# Shaping a minibinder against a bacterial DUF6285 protein

A lone tryptophan sits near the C-terminus of the target, a bacterial DUF6285 domain-containing protein. It marks one end of a largely helical binding site where aliphatic side chains mingle with charged and polar ones.

Target sequence: MPNSRPVATDLLAIVQEYLETEISPQVSPVHQFQLKIVSRVLSTVRRELHQLPSANEAEAQRLHSLLRREGTLEDLNAELARAIRAGEFAVDDTALLAHLRASIEDALRINNPKWLAPTA

Starting minibinder, 89 residues: SEVKRILRRTLRRIASVEFDPDDEDGYAEAVEDIAREALRDIDEEDPSDEEVETALLVLLRVLKFSPGPNGGSELITFLMVRVAHASRR

In silico complex, binder last:
Amino acid sequence: MPNSRPVATDLLAIVQEYLETEISPQVSPVHQFQLKIVSRVLSTVRRELHQLPSANEAEAQRLHSLLRREGTLEDLNAELARAIRAGEFAVDDTALLAHLRASIEDALRINNPKWLAPTA
Amino acid sequence: SEVKRILRRTLRRIASVEFDPDDEDGYAEAVEDIAREALRDIDEEDPSDEEVETALLVLLRVLKFSPGPNGGSELITFLMVRVAHASRR
């Protein structure tokens, strides 16, 4: 059984490094600014490719524990939202809140990891 | 607590909004209005940090996976930022 990581993340890192080290010094300031935005987008995509598979697996396991059923993540998330609206969970249910927090933290870690950094 | 009571009432109100595939924008607006009202009512109760986080987590989950258009919503973005602030120490 192969233990593969996404080859795409390695390829994107190479592209990002080339843009940052070889191209950015060669272009005008307006393009240097645009390349910073491109680099941030590439970093976000790289984090998604690296982190999303394991985040999705963990989410599926938590949803199975909460709902006691199998299904796609799409189906399980829709069912959880329905169950919450229907009052099938106490709003302060410890397992529910832990799941919701973990799900949001995974999303923030992929999209905006600096928002999770300690401020102390 | 009053925050939990507001949340339960809010969830019931959202659950009673009928989804109309011919008026998805109307559905989304109604659900978002209910959520904004809840956030205002909760803020008026001088909630603890834990109560704020609970409210944000529950509302965000329900809004994000509601039927209809909710991708790229300004309210969802606002709630994610507030959750990030509530999670920092």

All structures and binding effects here are computed predictions, not measurements.

The starting binder meets the target with three helices. Helix 1 lies against target Ile84, Arg85, Val91 and Asp92, helix 3 touches residues from Asn77 to Ile104, and helix 4 reaches Ile104, Leu108 and Trp115. Each variant is made from the running best, initially the starting design, and compared with it. Substitutions are always in the binder.

## 1. Arg88→Pro

With Arg88→Pro, the binder is predicted to grip the target about as well as before. Arg88, on helix 4, only grazes target Trp115, Ala117 and Thr119, and proline makes no consistent contact. Proline usually disrupts helices, but so near the chain's end there is probably little to disrupt. Arg88 stays.

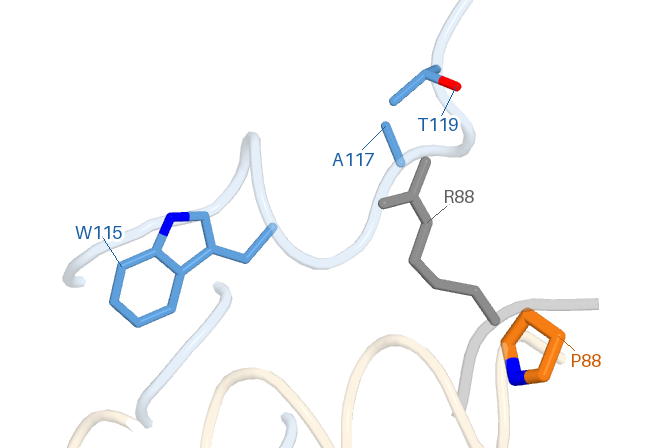
Arg88→Pro, with the old side chain in gray, the new one in orange, and target Trp115, Ala117 and Thr119 in blue. Throughout, dashed lines are the polar contacts of just the one model drawn; the description keeps to bonds found in a majority of the models.

## 2. Phe65→Leu

Once Phe65→Leu is made, the binder is expected to bind far more loosely. Phe65, on helix 3, rests against target Asn77, whereas the leucine variant cannot be placed reliably on the target. A flat ring may cover the asparagine's amide better than a branched chain can. The starting design remains the running best.

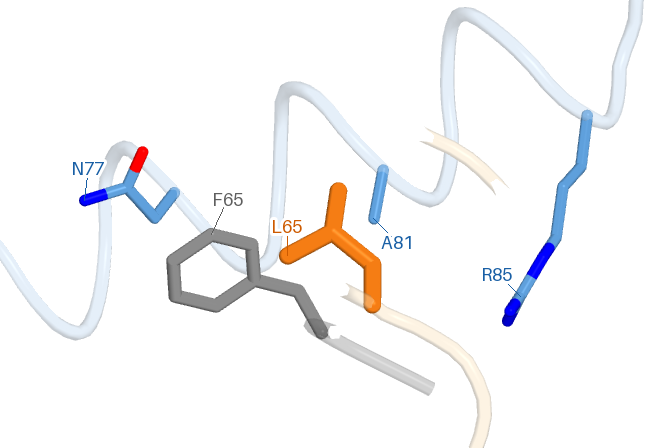
Phe65→Leu beside target Asn77, Ala81 and Arg85.

## 3. Leu11→Phe

On this prediction, Leu11→Phe would make binding essentially no different. Leu11, on helix 1, touches target Ile84. Phenylalanine keeps that contact and extends to Arg85 and Val91, while binder Ala15 loses its contact with Arg85. The gains and loss may offset each other, and the substitution is not kept.

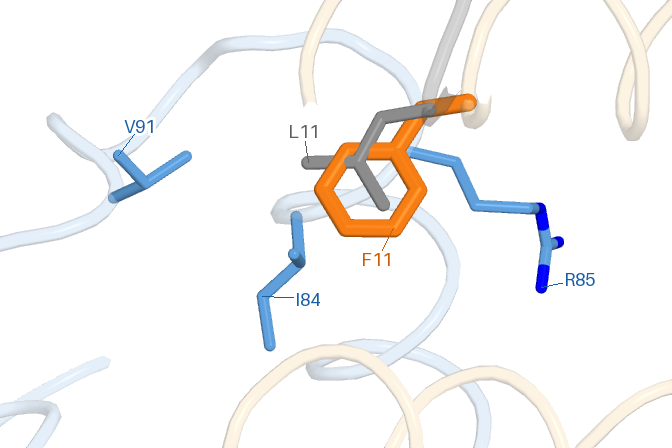
Leu11→Phe with target Ile84, Arg85 and Val91.

## 4. Val58→Leu

With Val58→Leu, the modelled binder grips the target better. Val58, on helix 3, only brushes a hydrophobic patch formed by target Ile84, Val91, Leu97 and Leu100. Leucine, one carbon longer, settles against Val91 and Leu97, although binder Leu7 loses touch with Val91. The extra reach probably fills space that valine leaves empty. This variant becomes the running best.

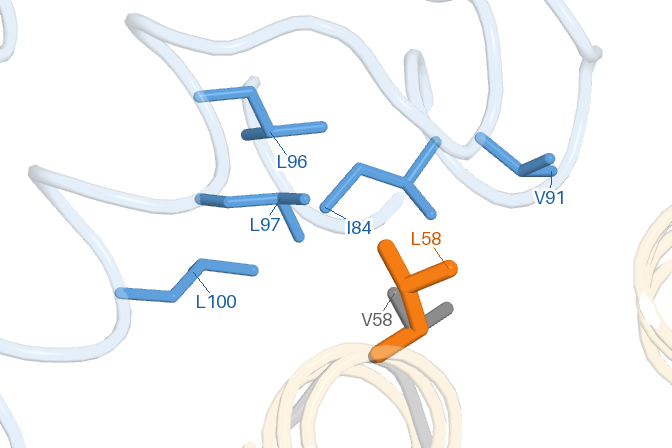
Val58→Leu among target Ile84, Val91, Leu96, Leu97 and Leu100.

## 5. Leu58→Phe

Once Leu58→Phe is introduced, the binder is predicted to bind much more loosely. Leucine's fit against target Val91 and Leu97 gives way to a complex with no dependable arrangement. Phenylalanine is also hydrophobic, so the likely problem is a rigid ring too bulky for the space. Leu58 stays.

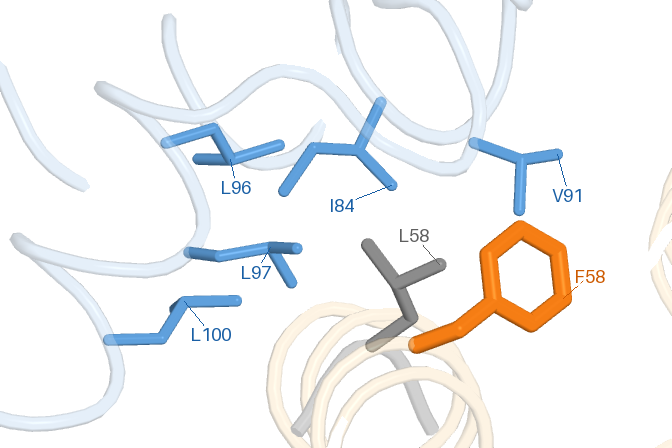
Leu58→Phe with target Ile84, Val91, Leu96, Leu97 and Leu100.

## 6. Val81→Phe

On this prediction, Val81→Phe would make binding stronger. Both side chains, projecting from helix 4, contact target Trp115, so the partner is unchanged. An aromatic ring offers the broad indole more surface than valine does, which plausibly explains the gain. Phe81 joins Leu58 in the running best.

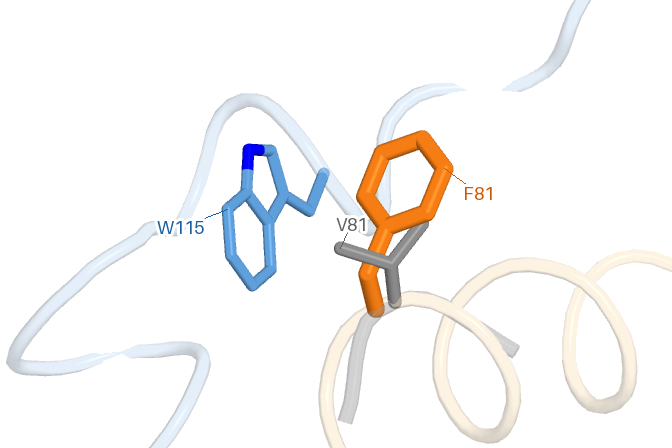
Val81→Phe next to target Trp115.

## 7. Leu58→Lys

With Leu58→Lys, the binder is expected to grip the target far worse. Leucine lies against target Val91 and Leu97, but with lysine no trustworthy binding geometry emerges. Burying a charge among nonpolar side chains strips it of water without supplying a partner, which is the probable cost here. The running best is unchanged.

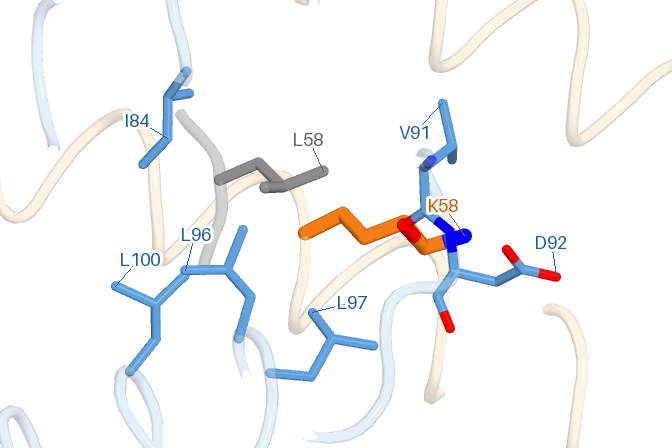
Leu58→Lys amid target Ile84, Val91, Asp92, Leu96, Leu97 and Leu100.

## 8. Leu11→Asn

Once Leu11→Asn is in place, the modelled binder holds the target far more loosely. Leu11 contacts target Ile84, while the asparagine variant has no well-defined bound position. Asparagine carries its polar amide close to the backbone and may offer Ile84 too little nonpolar surface. Leu11 is retained.

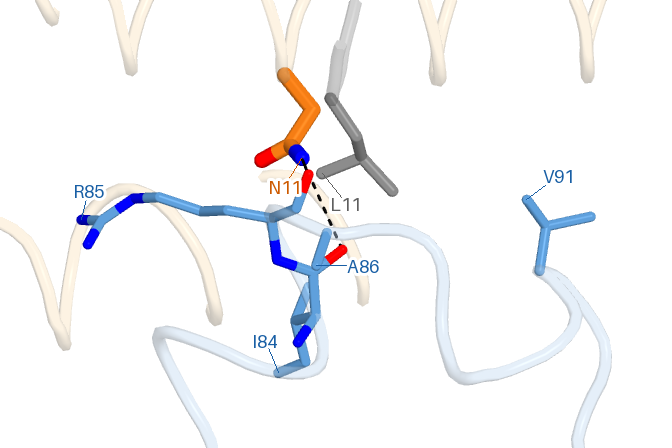
Leu11→Asn near target Ile84, Arg85, Ala86 and Val91.

## 9. Ile14→Met

On this prediction, Ile14→Met would leave binding about the same. Ile14, on helix 1, leans on target Arg85. Methionine only skims that arginine, but binder Leu11 now touches it, perhaps making up the difference. The running best keeps isoleucine.

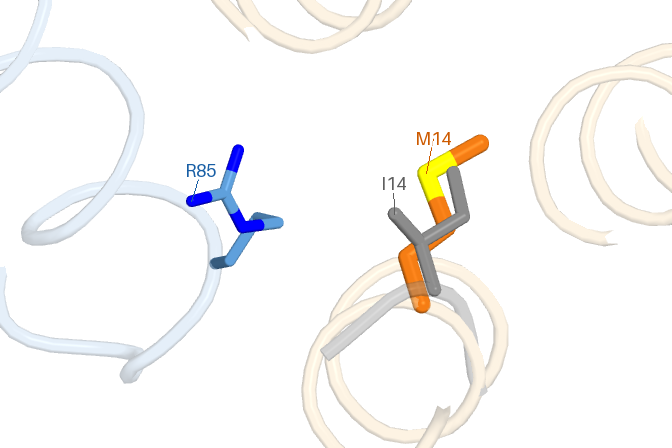
Ile14→Met beside target Arg85.

## 10. Leu58→Gly

With Leu58→Gly, the binder's computed grip is far worse. The side chain that meets target Val91 and Leu97 is gone, and the binder's placement becomes uncertain. Glycine probably leaves a cavity, and its flexibility may also destabilize helix 3. Leu58 stays.

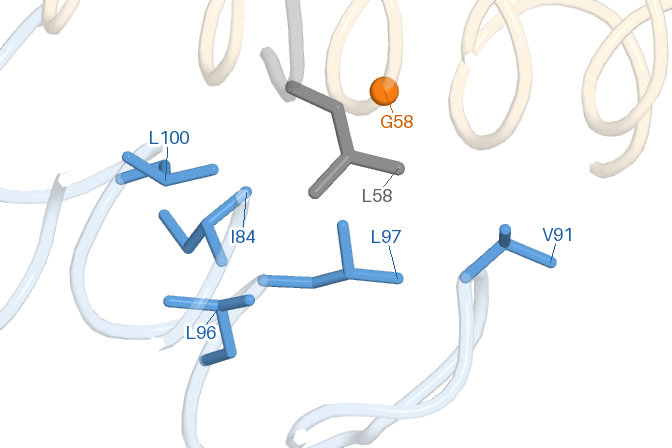
Leu58→Gly with target Ile84, Val91, Leu96, Leu97 and Leu100.

## 11. Ala15→Glu

Once Ala15→Glu is made, the binder is predicted to bind much as before. Ala15, on helix 1, touches target Arg85, and glutamate keeps that contact while adding a salt bridge to it. Charge pairs near solvent often repay little more than the cost of shedding water, which may be the case here. Alanine is retained.

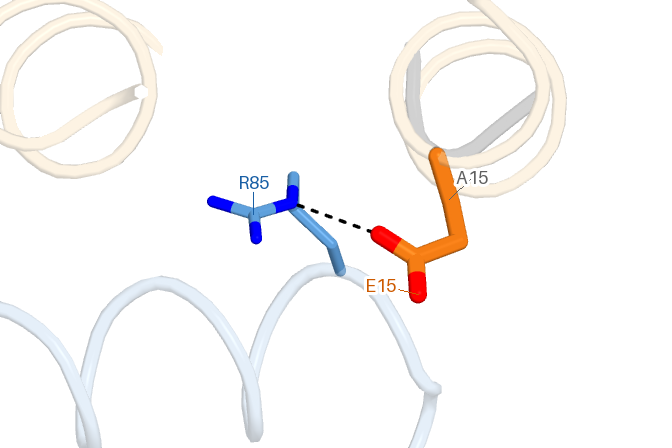
Ala15→Glu next to target Arg85.

## 12. Arg61→Gln

On this prediction, Arg61→Gln would strengthen binding. In the running best, Arg61 on helix 3 hydrogen-bonds to target Asn77 and Ser103 and lies against Ile84 and Leu100. Glutamine gives up Ser103, bonds to both the side chain and backbone of Asn77, and nestles among Leu80, Ala81, Ile84 and Leu100. Elsewhere, binder Leu58 gains contact with target Ile84, and binder Ser87 loses a hydrogen bond to target Glu105.

A smaller, neutral residue probably suits these mostly nonpolar surroundings better than a long, charged one. Gln61 is carried forward with Leu58 and Phe81.

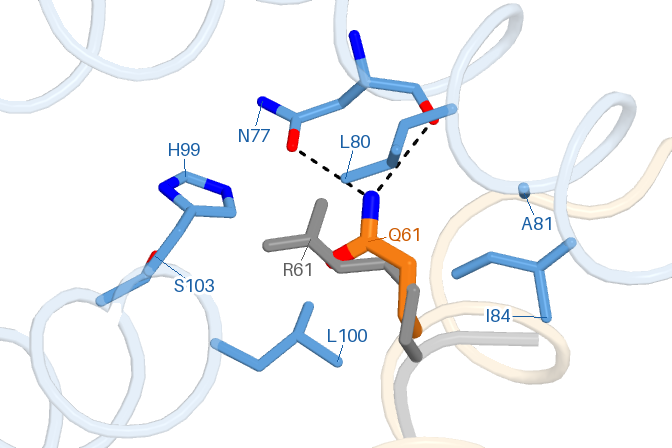
Arg61→Gln among target Asn77, Leu80, Ala81, Ile84, His99, Leu100 and Ser103.

## 13. Phe65→Leu

With Phe65→Leu, now made in the current running best, the binder is predicted to grip the target worse. Leucine keeps phenylalanine's contact with target Asn77 and adds Ala81. However, binder Gln61 loses Ala81, and binder Ala84 loses target Leu108. A setback in both backgrounds suggests that the ring helps seat the binder, so Phe65 stays.

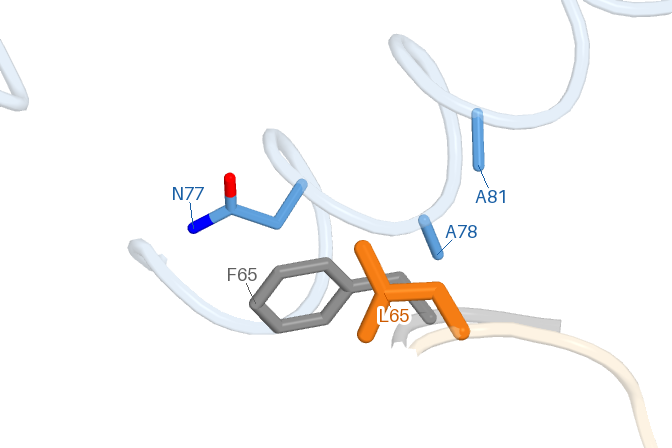
Phe65→Leu beside target Asn77, Ala78 and Ala81.

## 14. Leu57→Ile

Once Leu57→Ile is introduced, the binder is expected to bind far more loosely. Leu57, on helix 3, contacts target Leu100 and Arg101, while isoleucine keeps Leu100 and trades Arg101 for Ile104. On helix 4, binder Ala84 loses target Leu108, and binder Arg88 loses contacts it has by now acquired: a hydrogen bond to the backbone of target Ala117 and packing against Thr119.

Isoleucine branches closer to the backbone than leucine, which may shift the binder enough to loosen helix 4's hold. Leu57 is retained.

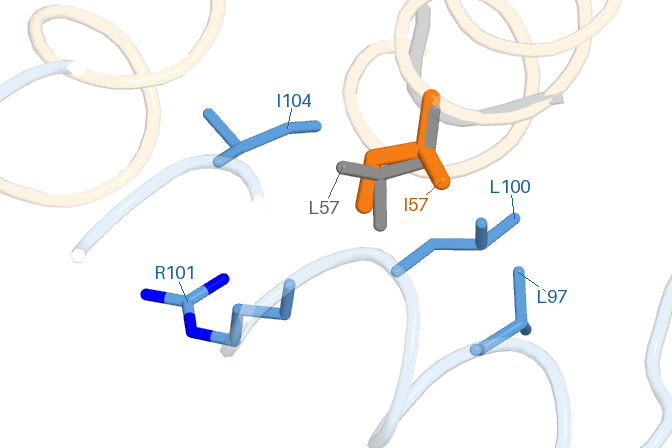
Leu57→Ile with target Leu97, Leu100, Arg101 and Ile104.

## 15. Leu11→Glu

On this prediction, Leu11→Glu would make little difference to binding. Glutamate keeps leucine's contact with target Ile84 and adds Arg85. Binder Leu7 regains target Val91, and binder Arg8 forms a hydrogen bond to the backbone of target Phe89.

Polarity alone therefore seems not to explain the asparagine result. Glutamate's longer stem may cover Ile84 while holding its charge clear, although the two variants also have different backgrounds. Leu11 stays.

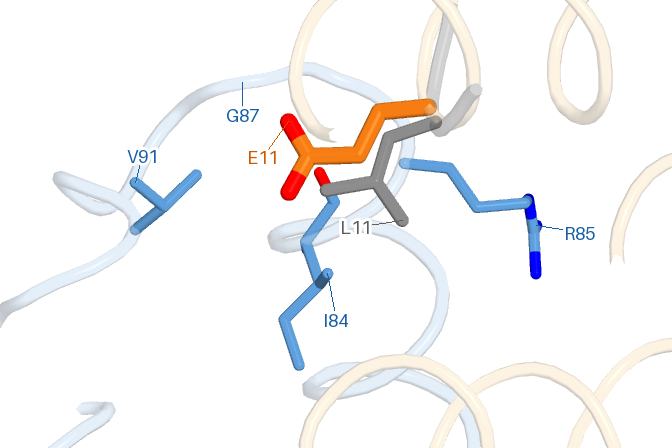
Leu11→Glu near target Ile84, Arg85, Gly87 and Val91.

## 16. Gln61→Asn

With Gln61→Asn, the modelled binder grips the target about the same. The shorter amide still touches target Ile84 and Leu100, but loses the hydrogen bonds to Asn77 and the contacts with Leu80 and Ala81. Binder Leu58 also loses target Ile84. This suggests that glutamine's advantage over arginine owes more to removing bulk or charge than to its hydrogen bonds. Gln61 remains.

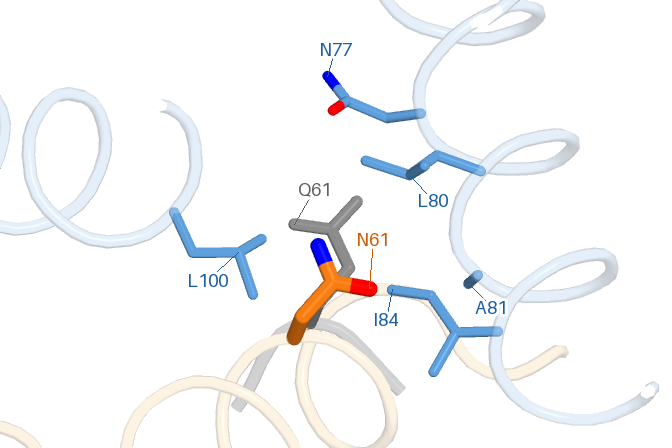
Gln61→Asn among target Asn77, Leu80, Ala81, Ile84 and Leu100.

## 17. Lys4→Arg

Once Lys4→Arg is made, the binder is predicted to bind roughly as before. Lys4, on helix 1, lies against Val91 and Asp92 in a target loop and forms a salt bridge with Asp92. Arginine loses the packing against Asp92 but keeps the bridge and the Val91 contact. Either positive residue appears to serve, and lysine stays.

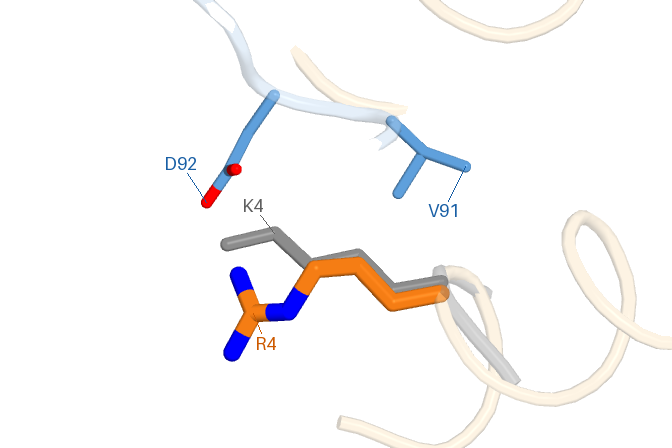
Lys4→Arg beside target Val91 and Asp92.

## 18. Leu58→Met

On this prediction, Leu58→Met would leave binding about where it is. Methionine keeps leucine's contacts with target Ile84, Val91 and Leu97 and adds Leu96, while binder Leu7 regains Val91. Its flexible, nonpolar chain probably adapts to the space as a rigid ring cannot. The running best keeps Leu58.

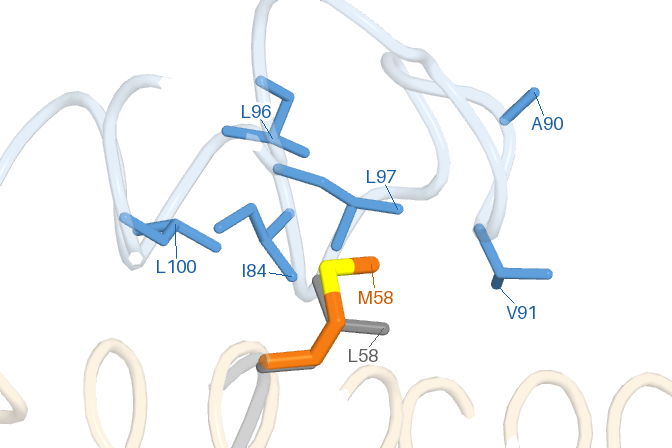
Leu58→Met amid target Ile84, Ala90, Val91, Leu96, Leu97 and Leu100.

## The final design

The overall best is Val58→Leu + Arg61→Gln + Val81→Phe. It is predicted to bind far better than the starting design, and its interface is modelled with confidence.

Final sequence: SEVKRILRRTLRRIASVEFDPDDEDGYAEAVEDIAREALRDIDEEDPSDEEVETALLLLLQVLKFSPGPNGGSELITFLMFRVAHASRR

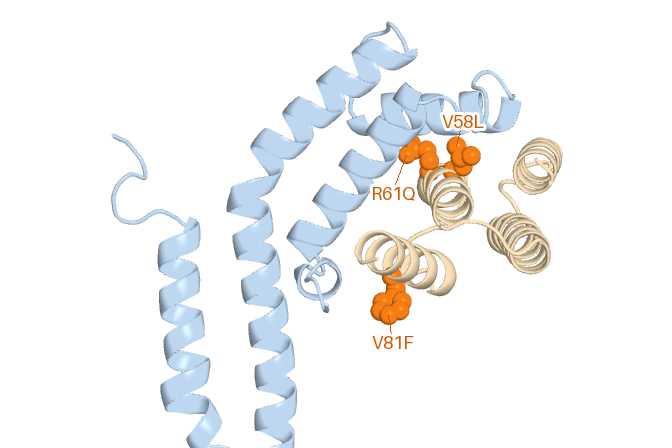
The final complex, with the target in pale blue, the binder in pale orange, and the side chains from Val58→Leu + Arg61→Gln + Val81→Phe as orange spheres.

## What this target wants from a binder

The predictions favor a closely fitted hydrophobic center on helix 3. Binder position 58 does best with a medium-sized nonpolar chain, leucine or methionine, against target Ile84, Val91 and Leu97. Position 57 prefers leucine against target Leu100 and Arg101, position 61 a neutral amide near Ile84 and Leu100, and position 65 phenylalanine beside Asn77. On helix 4, an aromatic ring at position 81 is favored against target Trp115.

Around this center, the final model pairs binder Lys4 with target Asp92 and binder Glu53 with target Arg101. Binder positions 4, 14, 15 and 88 tolerate the substitutions tried without predicted gain, and position 11 accepts leucine, phenylalanine or glutamate, each of which reaches target Ile84.

The predictions argue against phenylalanine, lysine or glycine at binder position 58, isoleucine at 57, leucine at 65 and asparagine at 11. Across the site, they reward the shape and chemistry of a side chain more consistently than they reward added contacts.